# A helical minibinder against a DUF302 protein

A lone tryptophan sits on a strand of the target, a DUF302 domain-containing protein from Bacillales, and all three helices of an 87-residue starting minibinder converged on it. The structures and binding outcomes described here were computed, not measured.

Target sequence: MFAYTVETNQSVDEAVQALEQSLSNHKFGVLWKLDIPTKLMEKGIQLDQDFRVLEVCNPDVAKKVLTRNQKGGYFLPCKIVVYTSSETFKTEIGLLRPTELMGLIEDENLESIAEEAEKAMIQAIEEAK

Starting binder: SNSDDEMFLFFLQNLFFAIMFGDFEDFTEDELEILDLFIEEMLEQLKGNEEGNEDNQEIREAMLPRLERREKEVEKELKILEKKKSS

Computed backbone of the complex, before any changes:
């Protein structure tokens, strides 16, 4: 499974706000927040599910990744989603795991950098839920 | 569920990779319009978020010109496809 997911009783908006704060406390900034259903509706495409994409970055981690192996840039910035589960109708927070993605490059030093970043983002997610 | 996780991963992989690395000649007009929509939103947020998070300023400054270039490339391809319709 390429994602780490948790459930929360917060609304999607509340979870996004909590995540933005906890990620900042762990030195990860949110580059952008994409409201997928709202943007798709502007083109007449209806998606009834609340679904947000946050792309997040720690500049020190990004520098280490790109300095070690430029192929790591394929998987930057890191991605967190917040959405309403179609099965439970509760909010889920998912992290696209850097260790799974960077593992595809098969570079042990890159994998170590990804492990540290993933732990920090999982901690931020647990604090926000 | 696994289906929600797969939809999430598929969407992230296709959207971000198409925006940053895709060859826009391989996309339909509808797909390019969707990509352009998200590129414009990303640009708007990068420009509007200058006051928010100083820790990421270096990355924002690097990403802005890259996204501006990708937007121009999407718009160029859309114009090409519109001319094909009129011929």
């Amino acid at each position: 499974m390429f994602a780490y997911t948790v459930e929360t009783n917060q609304s999607v908006d509340e979870a996004v706000q909590a995540l933005e704060q906890s990620l900042s406390n762990h030195k990860f900034g949110v580059l952008w927040k994409l409201d997928i259903p709202t943007k798709l509706m502007e083109k007449g495409i209806q998606l009834d599910q609340d679904f947000r994409v946050l792309e997040v970055c720690n500049p020190d981690v990004a520098k280490k990744v790109l300095t070690r192996n430029q192929k790591g840039g394929y998987f930057l910035p890191c991605k967190i989603v917040v959405y309403t589960s179609s099965e439970t109708f509760k909010t889920e927070i998912g992290l696209l795991r850097p260790t799974e993605l960077m593992g595809l490059i098969e570079d042990e030093n890159l994998e170590s950098i990804a492990e540290e970043a993933e732990k920090a983002m999982i901690q931020a997610i647990e604090e926000a839920k | 569920s696994n289906s929600d996780d797969e939809m999430f991963l598929f969407f992230l992989q296709n959207l971000f990779f198409a925006i940053m690395f895709g060859d826009f000649e391989d996309f339909t007009e509808d797909e390019l319009e969707i990509l352009d929509l998200f590129i414009e939103e990303m640009l708007e947020q990068l420009k509007g978020n200058e006051e928010g998070n100083e820790d990421n300023q270096e990355i924002r400054e690097a990403m802005l010109p890259r996204l501006e270039r990708r937007e121009k490339e999407v718009e160029k391809e859309l114009k090409i496809l519109e001319k094909k319709k009129s011929s």

Besides meeting this residue, target Trp32, binder helix 1 covered hydrophobic strands, helix 2 lay along the target helix bearing Lys39 and Lys43, and helix 3 reached target Pro59. Each variant was built on the running best, and its changes were carried forward only if predicted binding improved.

## The strands and the Pro59 edge

F16K, F17L and I34V together gave a worse predicted binder, with no reliable bound structure. Binder Phe16 had nestled among target Trp32, Glu55, Leu76, Pro77 and Lys79, while Phe17 met target Tyr74 and Ile34 met target Ile45. Burying a charge at position 16 was a plausible cause, although that change was not isolated.

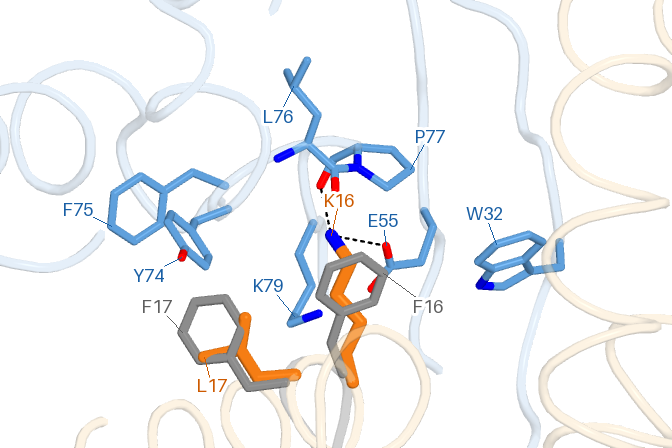
F16K and F17L, with old side chains gray and new ones orange, near target Trp32, Tyr74 and Lys79 in blue. Here and below, any dashes link polar atoms that lie close in one sampled model; the text counts only contacts that most of the models share.

With F21I, N56F and I80E, the binder was predicted to hold as tightly as the running best. Binder Ile21 still touched target Tyr74. In helix 3, Phe56 gave up hydrogen bonds to the backbone of target Gly29 and Cys57 but lay against Gly29 and Pro59, perhaps an even trade. Position 80 had no lasting contact.

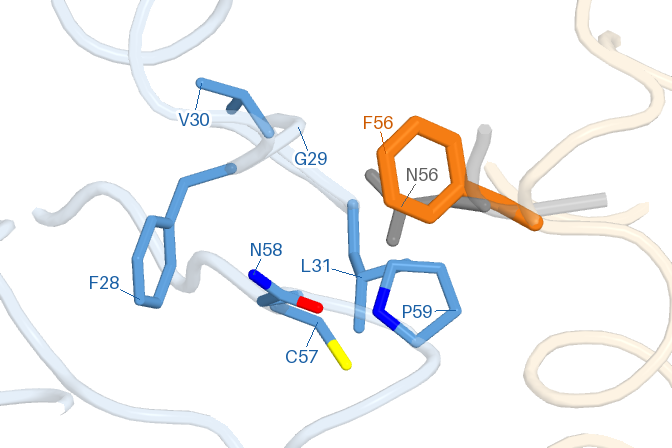
N56F beside target Gly29, Cys57 and Pro59.

The combination of L9I, L12F, F17V and E33K reduced computed affinity and left the binder's placement uncertain. In helix 1, Leu9 had rested on target Phe2 and Leu96, and Leu12 on target Val53. Reshaping them may have spoiled the fit, and binder Lys33 may have repelled target Lys43.

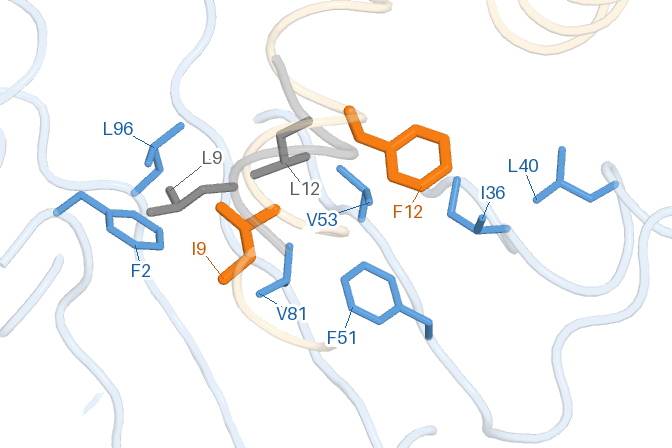
L12F and L9I near target Phe2, Val53 and Leu96.

F8I, N56L and R66L raised predicted affinity and were kept. Binder Ile8 lost the ring's contact with target Phe51, Leu56 met target Gly29 and Pro59 as phenylalanine had, and Leu66 had no stable partner. Binder Asp5 no longer sat near the like charge of target Glu92, which may have helped, but the contacts offered no clear explanation.

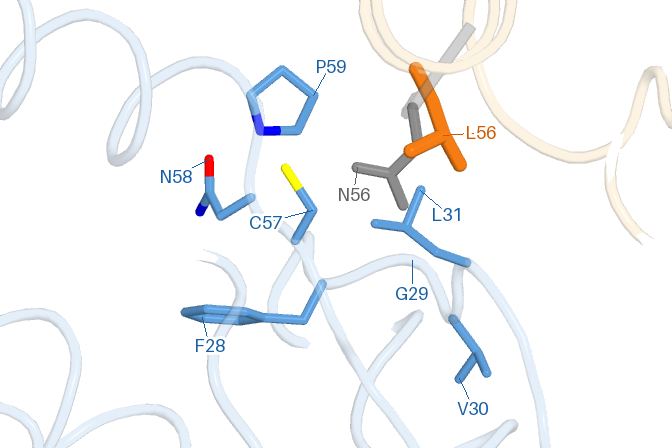
N56L beside target Gly29, Cys57 and Pro59.

I8E, L12K and F38H made what was expected to be a far poorer binder, and no dependable complex emerged. Binder Ile8 had grazed target Leu40, Leu12 had touched target Ile36, and Phe38 had covered target Leu34, Ile36 and Lys39. Charged and polar groups probably shed water at too great a cost on this greasy surface.

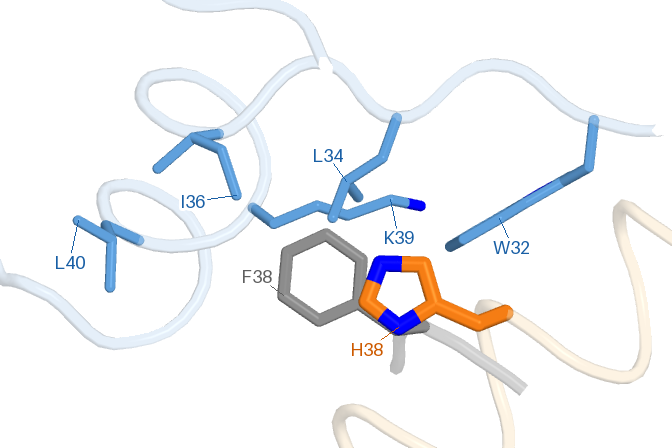
F38H among target Leu34, Ile36 and Lys39.

Introducing Q13A, L32A and E68Q loosened modelled binding. Binder Gln13, in helix 1, had made a backbone hydrogen bond with target Lys79, whereas alanine only brushed Lys79 and Leu96. The other two positions lacked steady contacts, but binder Met63 also left target Trp32, so either loss could have mattered.

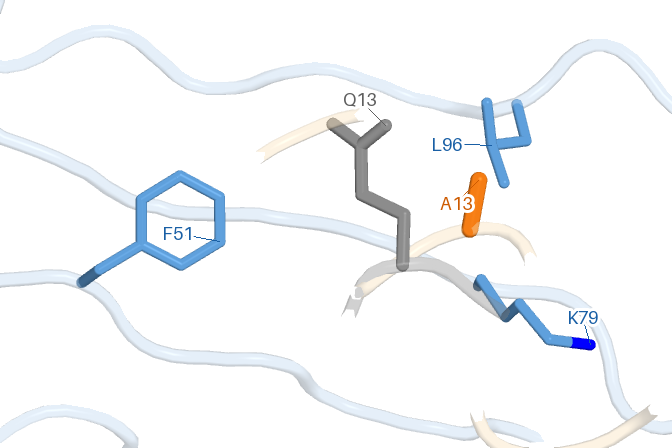
Q13A near target Lys79 and Leu96.

L9K, L12M and L37W yielded a worse predicted binder. Binder Lys9 lay against target Phe51 and Tyr83, Met12 added a backbone hydrogen bond with target Lys79, and Trp37 exchanged target Glu42 for Lys43. The cost of holding a charge on the hydrophobic strands may have outweighed the new contacts.

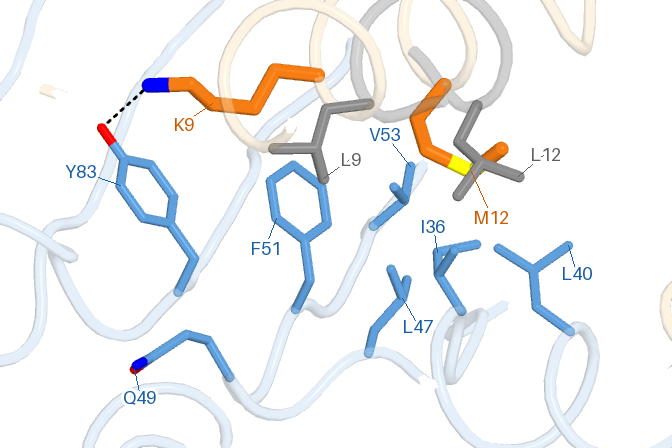
L12M and L9K near target Ile36, Phe51 and Tyr83.

With Q13I, L37I, I59M and L67Y, the binder was predicted to hold more tightly and became the running best. Binder Ile13 settled on target Leu96, Ile37 added target Lys43, and Met59 reached beyond target Pro59 to Cys57 and Ala62. Binder Tyr67 replaced packing against target Trp32 with a hydrogen bond to target Glu55. These pairings suited the local chemistry, but the whole binder also shifted, so no single change could be credited.

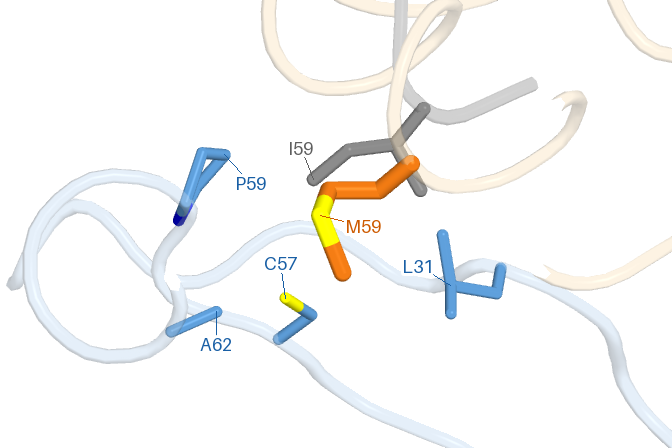
I59M beside target Cys57, Pro59 and Ala62.

The set L12I, F21M and I34T reduced computed affinity. Although binder Ile12 gained target Val53, Met21 lost target Phe75 and Thr34 lost target Ile45. Removing an aromatic ring and introducing a small polar side chain probably left these nonpolar patches less well covered.

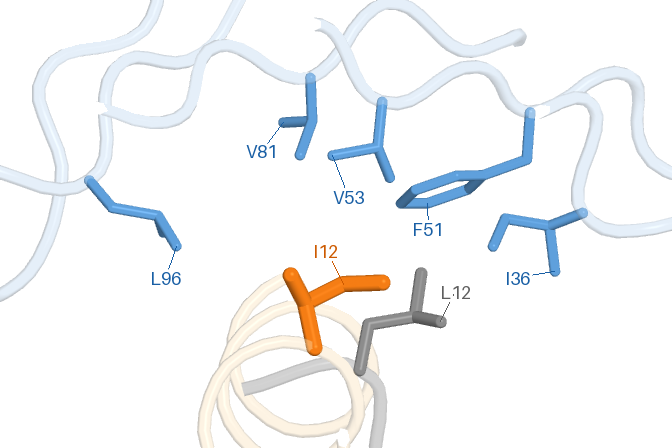
L12I among target Ile36, Phe51 and Val53.

F16V, I34Q, E41Y and M42Y lowered predicted affinity sharply, and the binder could not be placed with confidence. Binder Phe16 and Met42 had both leaned on target Trp32, and Glu41 had formed a salt bridge with target Lys39. Valine may have left a cavity, while tyrosine could not supply the lost charge.

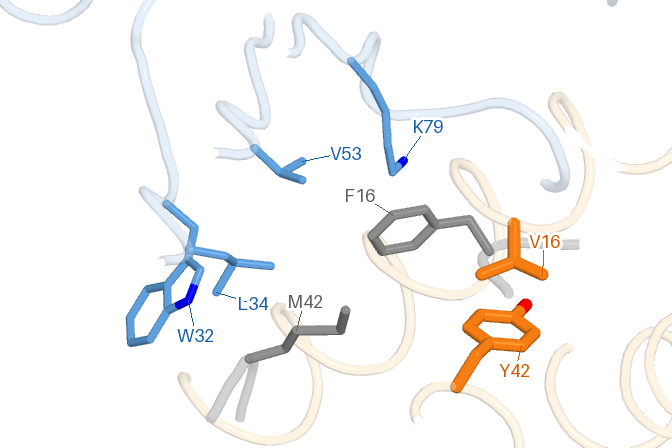
F16V and M42Y near target Trp32, Leu34 and Val53.

## The periphery and the Lys43 flank

E73N alone was expected to give a better binder and was retained. Neither side chain at this helix 3 position engaged the target steadily. Elsewhere, binder Leu9 gained target Phe51 and Tyr83, and Met20 gained target Phe75, suggesting an indirect effect whose route was unclear.

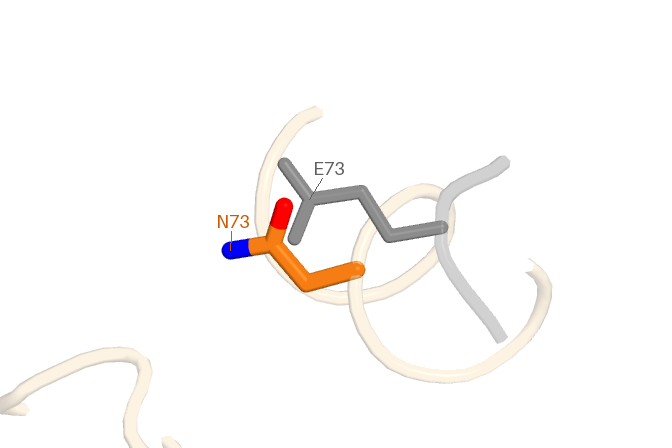
E73N, with no target residue near enough to be drawn.

Introducing E33D made modelled binding far looser, with no trustworthy bound arrangement. Binder Glu33, in helix 2, had both lain against target Lys43 and formed a salt bridge with it. Aspartate keeps the charge but is one methylene shorter and less favourable in helices, so reach or helix stability probably mattered.

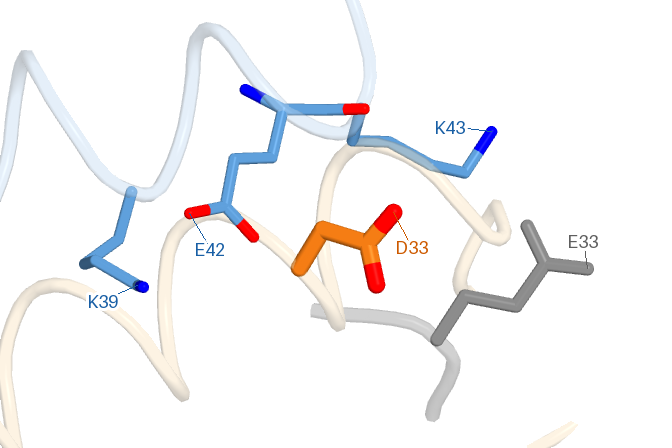
E33D, laid onto the earlier design's pose, near target Lys39, Glu42 and Lys43.

I34Y gave a worse predicted binder. Tyrosine still met target Leu40 and Ile45, but target Lys43 lost its salt bridge with binder Asp30 and its packing with binder Glu33. The larger ring seemingly disturbed its neighbours without gaining a partner.

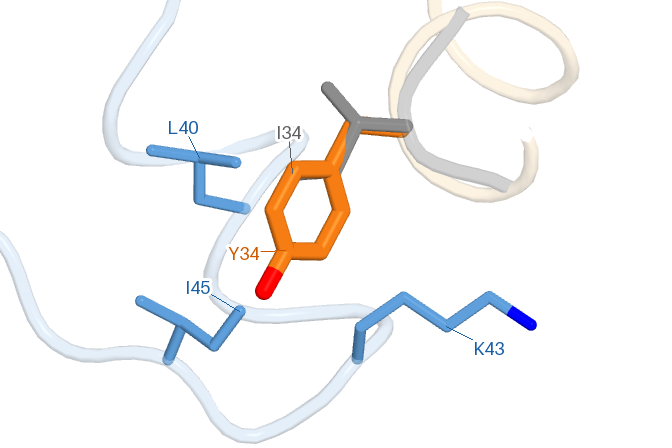
I34Y among target Leu40, Lys43 and Ile45.

## The helices bordering the strands

With M20I, N49F and D55G, the binder was predicted to hold far more loosely, and its position was unresolved. Binder Met20 had touched target Tyr74 and Phe75, and Asp55 had paired with target Lys63, whereas the loop residue Asn49 only skimmed target Leu31. Losing methionine's reach, losing the salt bridge or weakening helix 3 with glycine could each have contributed.

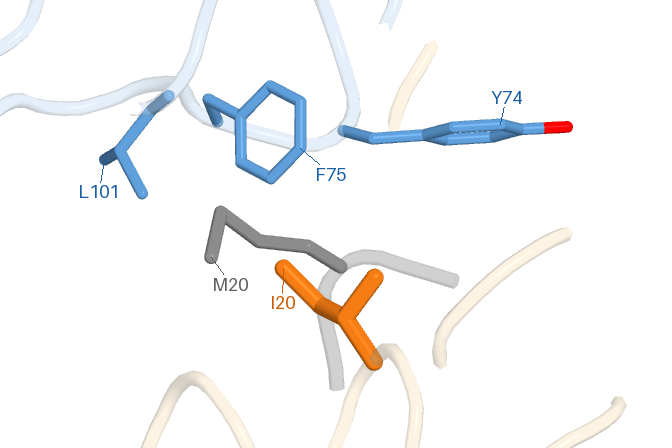
M20I near target Tyr74, Phe75 and Leu101.

The combination of D30E, I37H and L66I greatly reduced computed affinity. Binder His37 made hydrogen bonds to target Glu42 and the Lys39 backbone, but Glu30 lost the salt bridge to target Lys43 and Ile66 lost target Tyr74. Binder Leu9 also left target Phe51 and Tyr83. The new hydrogen bonds apparently could not compensate.

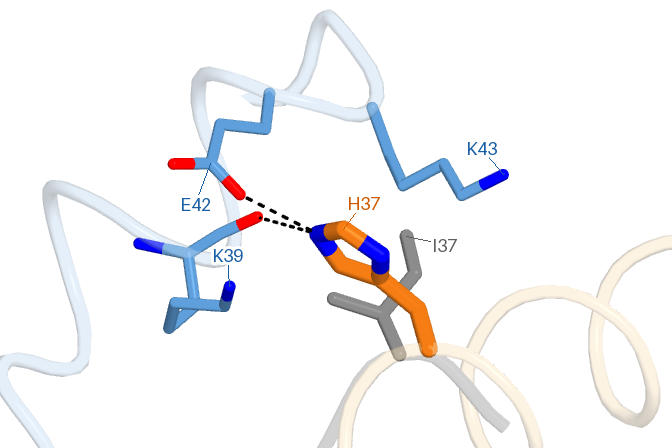
I37H beside target Lys39, Glu42 and Lys43.

F17K, M42I and N49F raised predicted affinity and were carried forward. Binder Lys17 kept contact with target Leu101, plausibly through its aliphatic stem, and Ile42 added target Leu34 to Trp32. Binder Phe16 also gained target Leu34, while Phe49 had no stable partner. Closer central packing may have explained the gain, though no change was tested alone.

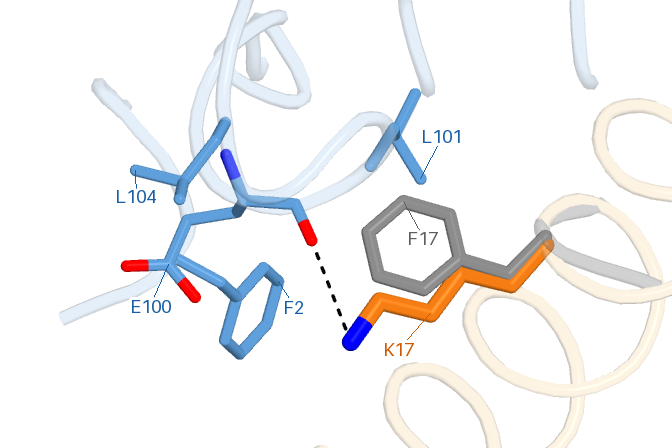
F17K near target Glu100, Leu101 and Leu104.

D4V, M20I and M63Q made what was expected to be a far poorer binder. Binder Val4 gained target Leu47 and Ile20 added target Leu101, but the more polar Gln63 lost target Tyr74, and Leu9 lost target Phe51, Val81 and Tyr83. M20I had now featured in two steep declines, which cast suspicion on it without establishing a cause.

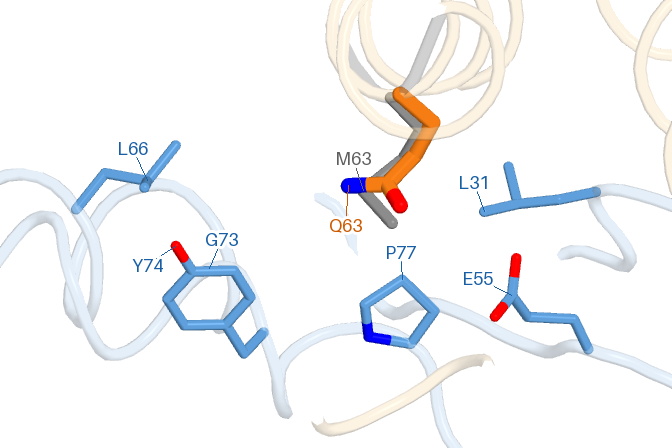
M63Q near target Tyr74 and Pro77.

## The whole interface

The best design was the variant that added F17K, M42I and N49F to the earlier F8I, N56L, R66L, Q13I, L37I, I59M, L67Y and E73N. Its interface was confidently modelled, and it was predicted to bind far better than the starting design.

Final binder: SNSDDEMILFFLINLFKAIMFGDFEDFTEDELEILDIFIEEILEQLKGFEEGNEDLQEMREAMLPLYERREKNVEKELKILEKKKSS

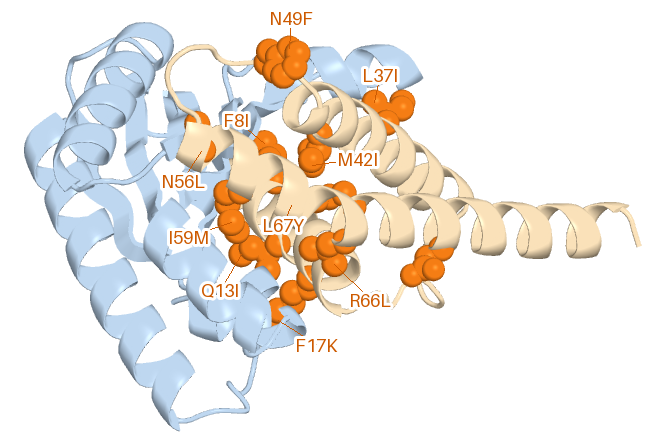
The final complex, with the target pale blue, the binder pale orange and side chains that differ from the start as orange spheres.

The predictions favoured a hydrophobic centre, with binder Phe16, Phe38 and Ile42 over target Trp32, Leu34 and Ile36, and aliphatic residues at binder positions 9, 12 and 13 over target Phe51, Val81 and Leu96. Isoleucine suited position 34 better than tyrosine. Long, flexible methionines at 20, 59 and 63 reached target Phe75, Pro59 and Tyr74, respectively.

Around that centre, the favoured design used matched polar groups: binder Glu33 with target Lys43, Glu41 with target Lys39, Asp55 with target Lys63, and Tyr67 with target Trp32 and Glu55. Positions 17 and 56 were more accommodating. Although most of the evidence came from grouped changes, the predictions argued against charges at 9, 12 or 16, smaller or more polar replacements for the central phenylalanines, and isoleucine at 20. Most directly, they argued against shortening binder Glu33.